Engineer: The surface this binder covers is a patch of loops, with a few strand and helix residues, on the N-acetylmuramoyl-L-alanine amidase CwlM from Thomasclavelia.

The target sequence is MIMTAEQLVEKVKEIANSVTVYKLGTFGNKTINGKRQWDCSGLLKGILWGYPENGKYASNGVLDQNADTIISNCLDISNDFSNIMPGEVVWIKGHMGIYIGDGKVVEATPNWDNGVQISTCANIVNGAKKRKWLKHGKSPYIEYLQENIVNNWIACLQLECNKQGFSNQKVDGIAGKVTLASCPQLSNKSKGKITALVQERLNNLGYNCGSIDGINGDNTQKAIKKFQQDNGLQVDGIVGKNTWKCLLMI

The starting design, a 65-residue minibinder, is MTAKELDKLIDELEELYIAVKDFYARHAPKMGPKERKRVQELLDFMEDLLRRLHREYRRLKRREQ

Predicted structure:
Amino acid sequence: MIMTAEQLVEKVKEIANSVTVYKLGTFGNKTINGKRQWDCSGLLKGILWGYPENGKYASNGVLDQNADTIISNCLDISNDFSNIMPGEVVWIKGHMGIYIGDGKVVEATPNWDNGVQISTCANIVNGAKKRKWLKHGKSPYIEYLQENIVNNWIACLQLECNKQGFSNQKVDGIAGKVTLASCPQLSNKSKGKITALVQERLNNLGYNCGSIDGINGDNTQKAIKKFQQDNGLQVDGIVGKNTWKCLLMI
Amino acid sequence: MTAKELDKLIDELEELYIAVKDFYARHAPKMGPKERKRVQELLDFMEDLLRRLHREYRRLKRREQ
Repeated sequence: MIMTAEQLVEKVKEIANSVTVYKLGTFGNKTINGKRQWDCSGLLKGILWGYPENGKYASNGVLDQNADTIISNCLDISNDFSNIMPGEVVWIKGHMGIYIGDGKVVEATPNWDNGVQISTCANIVNGAKKRKWLKHGKSPYIEYLQENIVNNWIACLQLECNKQGFSNQKVDGIAGKVTLASCPQLSNKSKGKITALVQERLNNLGYNCGSIDGINGDNTQKAIKKFQQDNGLQVDGIVGKNTWKCLLMI
Repeated sequence: MTAKELDKLIDELEELYIAVKDFYARHAPKMGPKERKRVQELLDFMEDLLRRLHREYRRLKRREQ
């Protein structure tokens, strides 16, 4: 059976919650001082070779590749992080991690005492310095199923757009042209649940609105304008179609 | 040294570590055993150094609050 992106994400989260240390050339196959050893590409390979049970490593048709070769053999390689899916490889020259959703990556690095940890995906989360990636892509050994990767925030937005009479769309957590067309323009002092959803989205992207009160006040206006600036949009504080497109990551 | 200054140093050293790792991956097949061992020892040293510096970073961060 081919591993799903959901299974990969759960396994790397389990490893990140375990006692680990970084060591070049390892894939969970060795320990030192009670700490299991991993390197950046070994995190993926070790799982595909049969970790976590440790007793039955096998190639499983999976090549032994370093980070640079792994990314070169991915499908859908892109430098546009707006459409990244959980379970994708994230990469810079000589290093990689696994995107786990919600602006988070699991990676193994010598910087940390616990070598495998969750880090922030700076490509997605504003103000995060570490780590910004150059590319992402889908491992050919992983199955990425659309129905297994639902965005709860988009689903909440779709539902609210339906409730307020802006649409009668399927609430599937996948933003398409209907979702974009359904999003109302929001301006200074806008109020309501859709404003609260924008605040939640901006906060999760690192644009601090403060409390999620559903009121497009001064803090939310500052966050919208910063978001617009960073995305090359007109800096007017108005959430129109172009700003919605960026918030939806489409 | 401040936590901010140490954080910047750690970032620079990590970039260097990745560059040395990339150099080793590209050239190791053409290296002799002694050369490979020396570069591996350098990589091992850099891994340990980065861990020690990150521990110091956390210590300074707490102190500076």

How do they meet?

Analyst: Two binder helices lie across the patch, pairing charges with it and packing against target Y22, P110 and N111. All structures and outcomes here are model predictions, untested by experiment. Each step alters the best design so far, the parent sequence.

Engineer: Is K21L, in the first helix, good or bad for binding?

Analyst: Bad, by prediction. Binder K21 rests against target L24 and hydrogen-bonds to target Y22 and the G94 backbone. Leucine has no amine to make those bonds, which may be why the variant has no reliable pose.

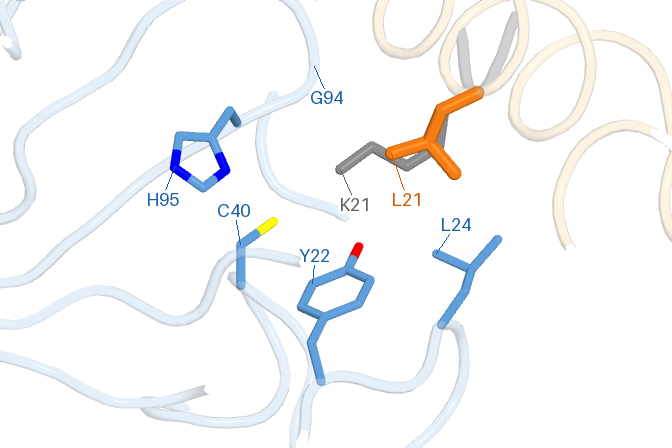
K21L overlaid on the parent pose, with the old side chain gray, the new one orange, and target Y22, L24 and G94 blue. Here and below, any dashes link polar atoms that lie close in one sampled model; a bond that most other predictions lack is treated as absent in the text.

Engineer: Should I prioritize E14D, I18V and K21M together?

Analyst: No, predicted binding falls sharply. In the first helix, E14 hydrogen-bonds to target T109 and N111 and pairs with target K130 and R131, while I18 covers target G94 and H95. Shortening both while removing the K21 amine probably undoes much of this, though the new pose is uncertain.

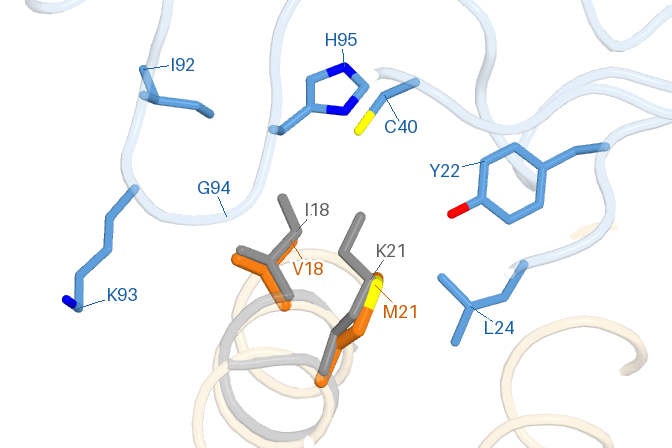
K21M and I18V overlaid on the parent pose, near target Y22, G94 and H95.

Engineer: Which binds more tightly, the I10A variant or the parent?

Analyst: The variant is predicted to, and it becomes the parent sequence. Either side chain at this first-helix position only grazes target N111, so the benefit seems indirect. Binder D11 and H54 gain hydrogen bonds to N111, although E14 loses its own and binder D22 loses a salt bridge to target K93.

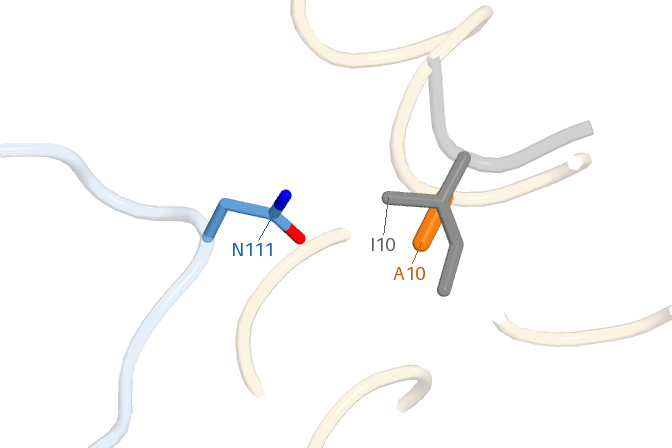
I10A beside target N111.

Engineer: Good or bad: L16D, R51I and H54R?

Analyst: Neither, in the model, so the parent stays. In the second helix, R54 adds a hydrogen bond to target N111, while I51 gives up the arginine's bond to the target Y22 backbone. These effects may cancel. Binder position 16 makes no lasting contact either way.

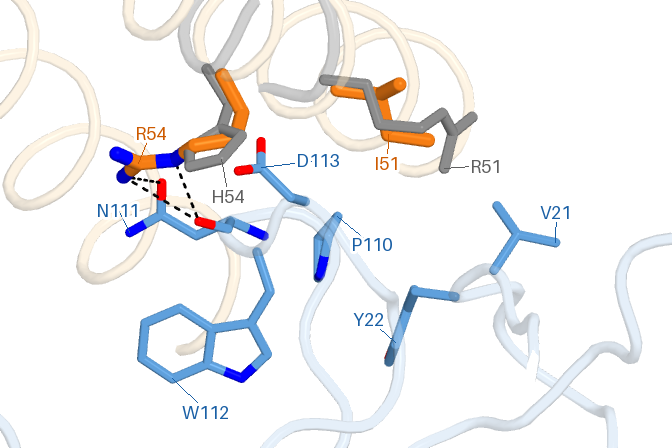
H54R and R51I with target V21, Y22, N111 and W112.

Engineer: Is A10S with R26Y and L50K worth prioritizing?

Analyst: No, expected binding is far weaker, with no dependable pose. Binder L50 sits against target P110 and N111, where lysine could bury a charge, and tyrosine cannot keep R26's salt bridge to target D68. Neither effect can be separated from that of A10S.

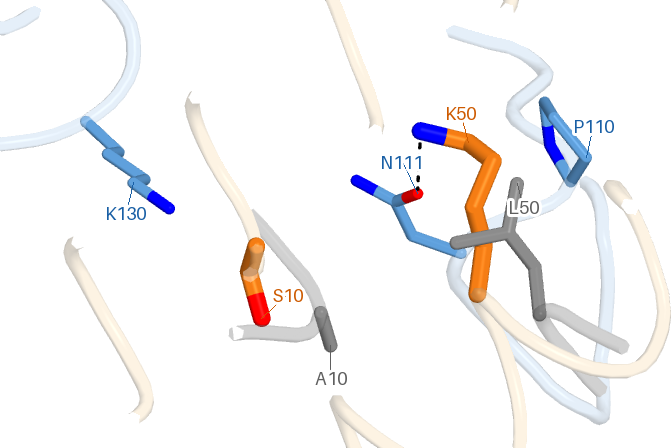
L50K and A10S with target P110, N111 and K130.

Engineer: Compare D22S, Q40R and H54R with the parent. Which binds more tightly?

Analyst: The variant, as computed, and all three changes carry forward. Binder D22 sits close to another acid, target D68, and serine replaces that likely repulsion with a hydrogen bond. R54 again adds a bond to target N111, while position 40 makes no stable contact. Which change matters most is unresolved.

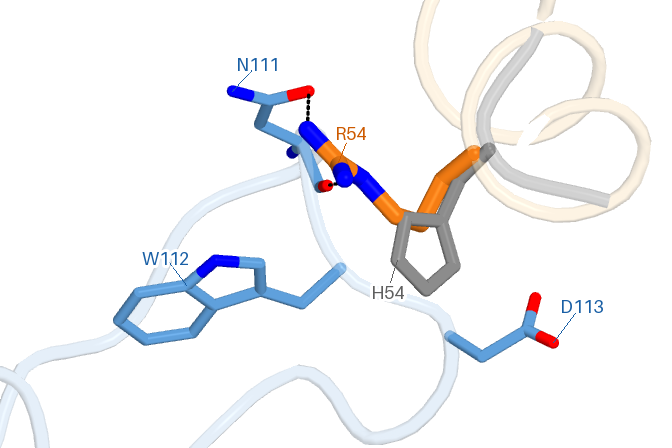
H54R with target N111, W112 and D113.

Engineer: Are E14Y, I18F and S22F good or bad for binding?

Analyst: Very bad, by prediction. Three first-helix contacts become large aromatics, sacrificing the charge that pairs with target K130 and R131 and the hydroxyl that bonds to target D68. Crowding near target G94 and H95 is also plausible, but there is no trustworthy pose to check.

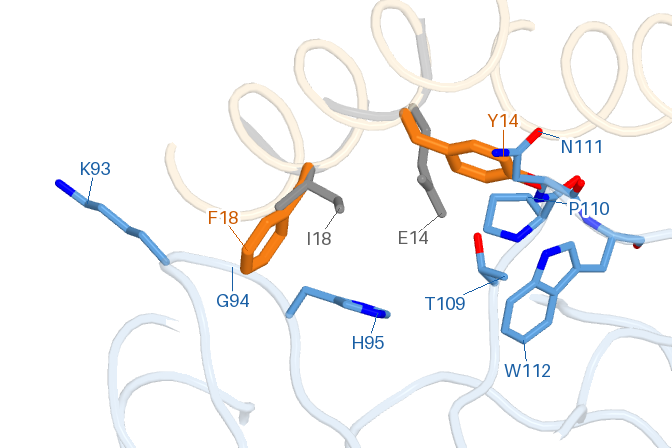
E14Y and I18F overlaid on the parent pose, near target G94, H95, T109 and N111.

Engineer: Should I prioritize E14N, K21I and D44S?

Analyst: No, modelled binding drops steeply, and the binder's placement is uncertain. Each change removes an engaged charge: E14 pairs with target K130 and R131, K21 bonds to target Y22 and G94, and second-helix D44 pairs with target K23. The neutral replacements probably cannot sustain this network.

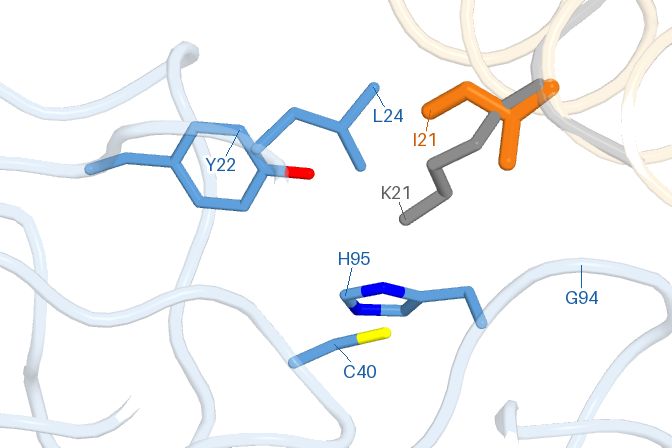
K21I overlaid on the parent pose, near target Y22, L24 and G94.

Engineer: Which binds more tightly, the parent or a variant with L43V, E47D and L50W?

Analyst: The parent, by a wide predicted margin. Along the second helix, L43 touches target L24, E47 lies against target Y22 and P110 while pairing with K23, and L50 meets target P110 and N111. The variant finds no convincing pose; perhaps valine and aspartate fall short while tryptophan takes too much room.

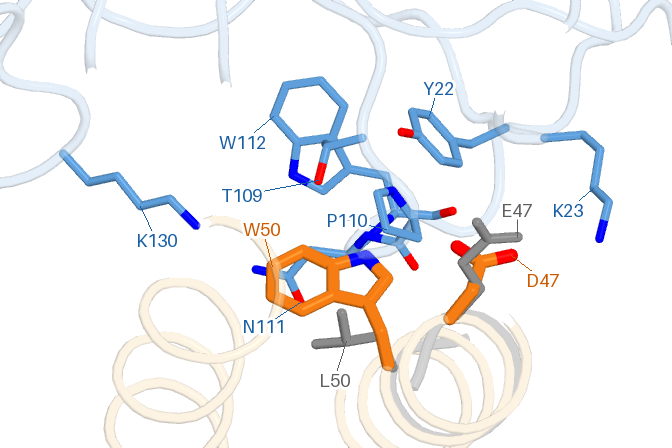
E47D and L50W overlaid on the parent pose, near target Y22, K23, P110 and N111.

Engineer: Good or bad: E47R, L50F and R58M?

Analyst: Bad, with a large computed loss. R47 puts a positive charge beside target K23, where glutamate makes a salt bridge, and M58 loses the arginine's pairing with target D113. Binder R51 and R54 also lose hydrogen bonds. F50 keeps the leucine's packing partners, so the charge changes are the likelier cause.

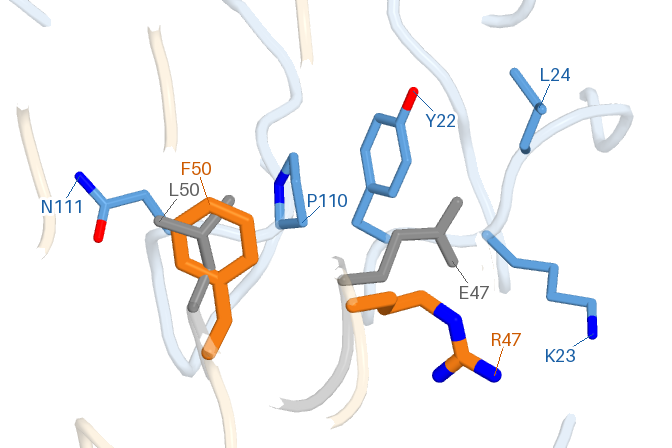
E47R and L50F with target Y22, K23, P110 and N111.

Engineer: Does E14Y with K21V and R55N deserve priority?

Analyst: No, it is predicted to bind far more weakly and cannot be placed reliably. Binder R55 has no persistent contact in the parent, so suspicion falls on losing the polar contacts of E14 and K21, though this step isolates neither.

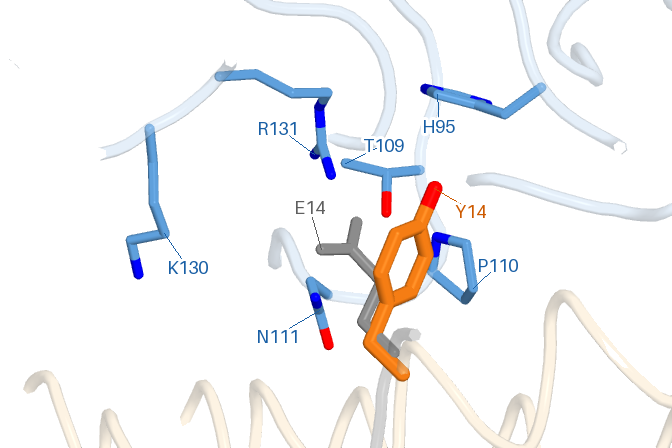
E14Y with target T109, N111, K130 and R131.

Engineer: Compare R51I alone with the parent. Which binds more tightly?

Analyst: The parent does, in the model. Isoleucine packs against target P110 but forfeits the hydrogen bond to the target Y22 backbone, apparently a poor trade. That fits the idea that R51I offsets a gain from H54R when the two come together.

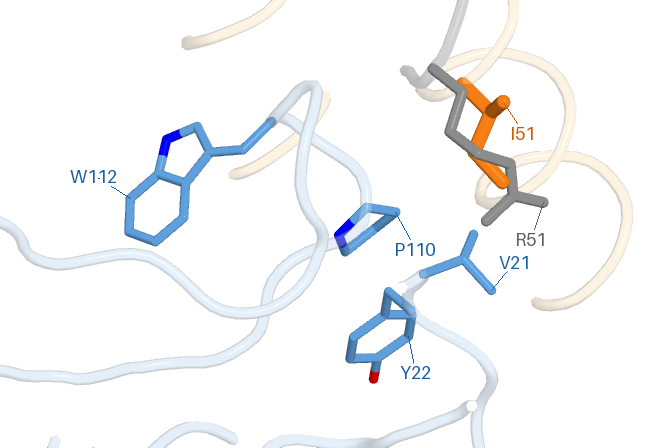
R51I with target V21, Y22, P110 and W112.

Engineer: Are A10I, S22D and R58K good or bad?

Analyst: Neither; predicted binding is about level, and the parent stays. Binder D22 again approaches target D68, but I10 packs against target N111 and K58 keeps the salt bridge to target D113. Binder R26 now pairs with D68, and R40 bonds to the target L24 backbone, which may compensate for reversing two earlier changes.

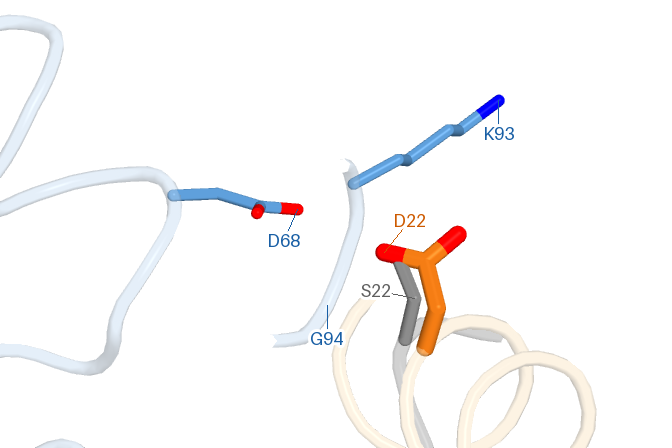
S22D with target D68, K93 and G94.

Engineer: Should I prioritize Y17I when choosing which binders to make?

Analyst: No, this single change causes a large fall in predicted binding. Binder Y17, in the first helix, lays its ring against target Y22 and P110 and also hydrogen-bonds to that target tyrosine. Isoleucine is hydrophobic but has neither the broad ring nor the hydroxyl, which may explain why the variant has no settled pose.

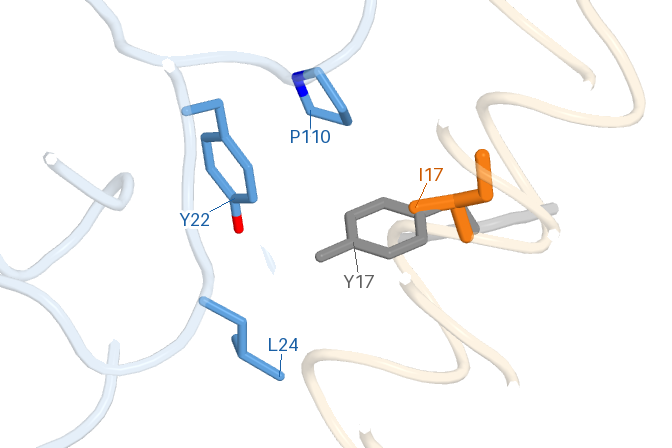
Y17I with target Y22, L24 and P110.

Engineer: Compare E15S, A25E and P29S with the parent sequence. Which binds more tightly?

Analyst: The variant, by prediction, and it becomes the parent sequence. The contacts of these first-helix residues hardly explain it: positions 15 and 29 have no lasting partner, and E25 only brushes target L24 and N66. Elsewhere, binder R40 gains a bond to the L24 backbone, though it also nears the like-charged target K23.

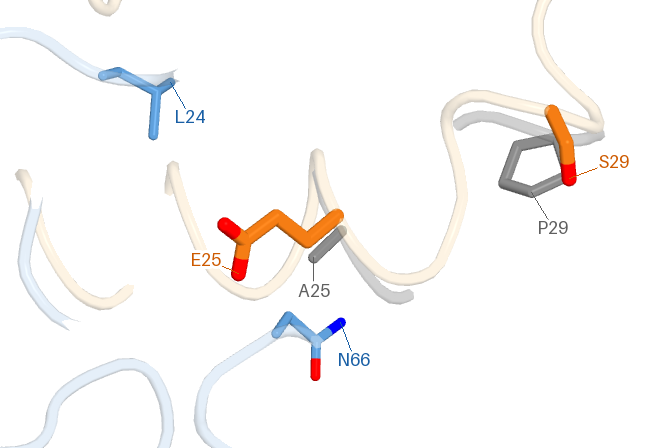
A25E and P29S with target L24 and N66.

Engineer: Good or bad for binding: E25I, R54L and R58I?

Analyst: Bad, and the predicted loss is large. In the second helix, L54 still lies against target W112 and D113 but lacks the arginine's hydrogen bonds to target N111, and I58 gives up the salt bridge to D113. Binder I25 gains packing against target N66, which seems too little to make up for those polar contacts.

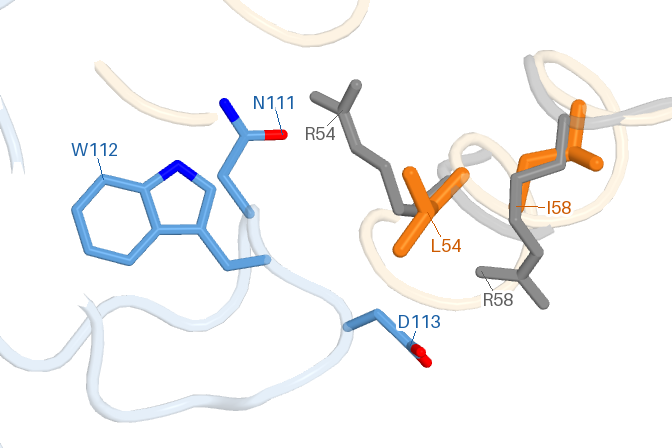
R54L and R58I with target N111, W112 and D113.

Engineer: Should I prioritize E47W?

Analyst: No, computed binding is far weaker. Tryptophan keeps the packing against target Y22 and P110 and bonds to the Y22 backbone, but loses the glutamate's salt bridge to target K23 and its bond to the target L24 backbone. Binder R40 also loses its hold on L24. Packing alone appears insufficient at this position.

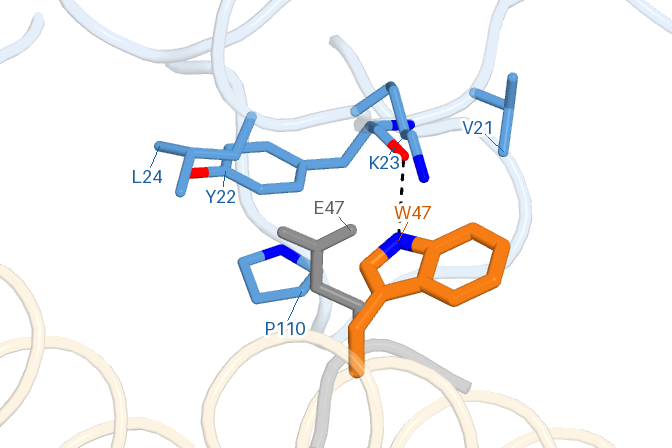
E47W with target Y22, K23, L24 and P110.

Engineer: Which binds more tightly, the S22T variant or the parent sequence?

Analyst: Neither; they look equivalent in the model, so serine stays. Threonine loses the hydrogen bond to target D68 and instead rests against target K93. The two contacts may be of similar value, or neither may count for much.

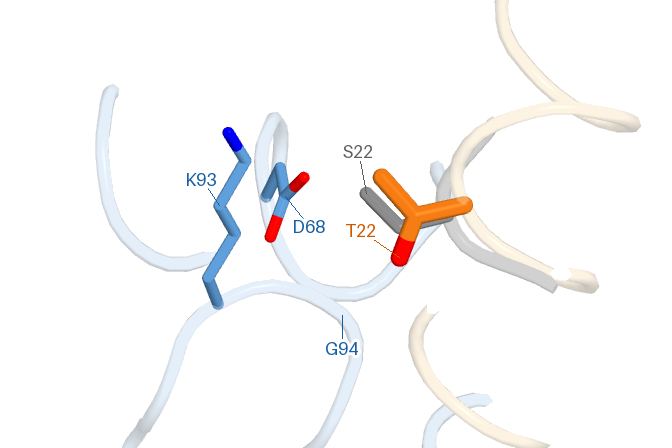
S22T with target D68, K93 and G94.

Engineer: Which design is best overall?

Analyst: The one carrying I10A, E15S, D22S, A25E, P29S, Q40R and H54R. It is predicted to bind far better than the starting design, with a confidently modelled interface.

Its sequence is MTAKELDKLADELESLYIAVKSFYERHASKMGPKERKRVRELLDFMEDLLRRLRREYRRLKRREQ

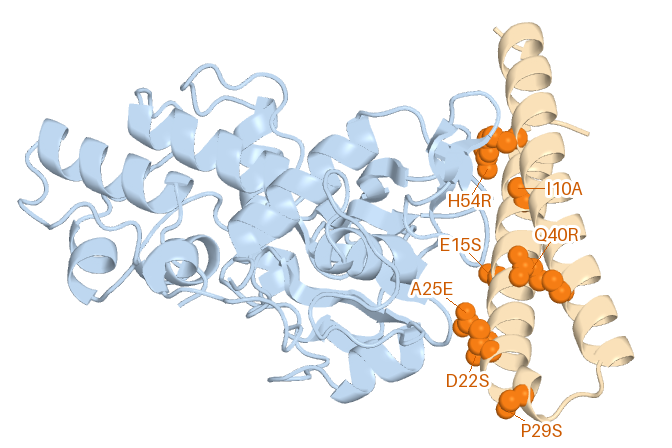
The whole final complex, with the target pale blue, the binder pale orange, and side chains that differ from the start as orange spheres.

Engineer: What does this target want from a binder?

Analyst: The predictions favor matched charges and hydrogen bonds around a packed center. On the first helix, they favor glutamate at 14 facing target K130 and R131, tyrosine at 17 against target Y22 and P110, and lysine at 21 reaching the target G94 backbone. Isoleucine at 18 covers target G94 and H95, and either serine or threonine suits binder position 22.

On the second helix, they favor acids at 44 and 47 for target K23, leucine at 50 against target P110, and arginines at 51 and 54 bonding to the target Y22 backbone and to target N111. Position 58 suits a positive charge for target D113, either arginine or possibly lysine.

Single changes support the choices at 17, 21, 47 and 51, while the others rest mostly on combined changes and contacts. The predictions argue against trading these polar contacts for hydrophobic side chains, even where packing survives. With less certainty, they also disfavor shortening the glutamates at 14 and 47, reversing the charge at 47, and putting large aromatics at 14, 18, 22 or 50.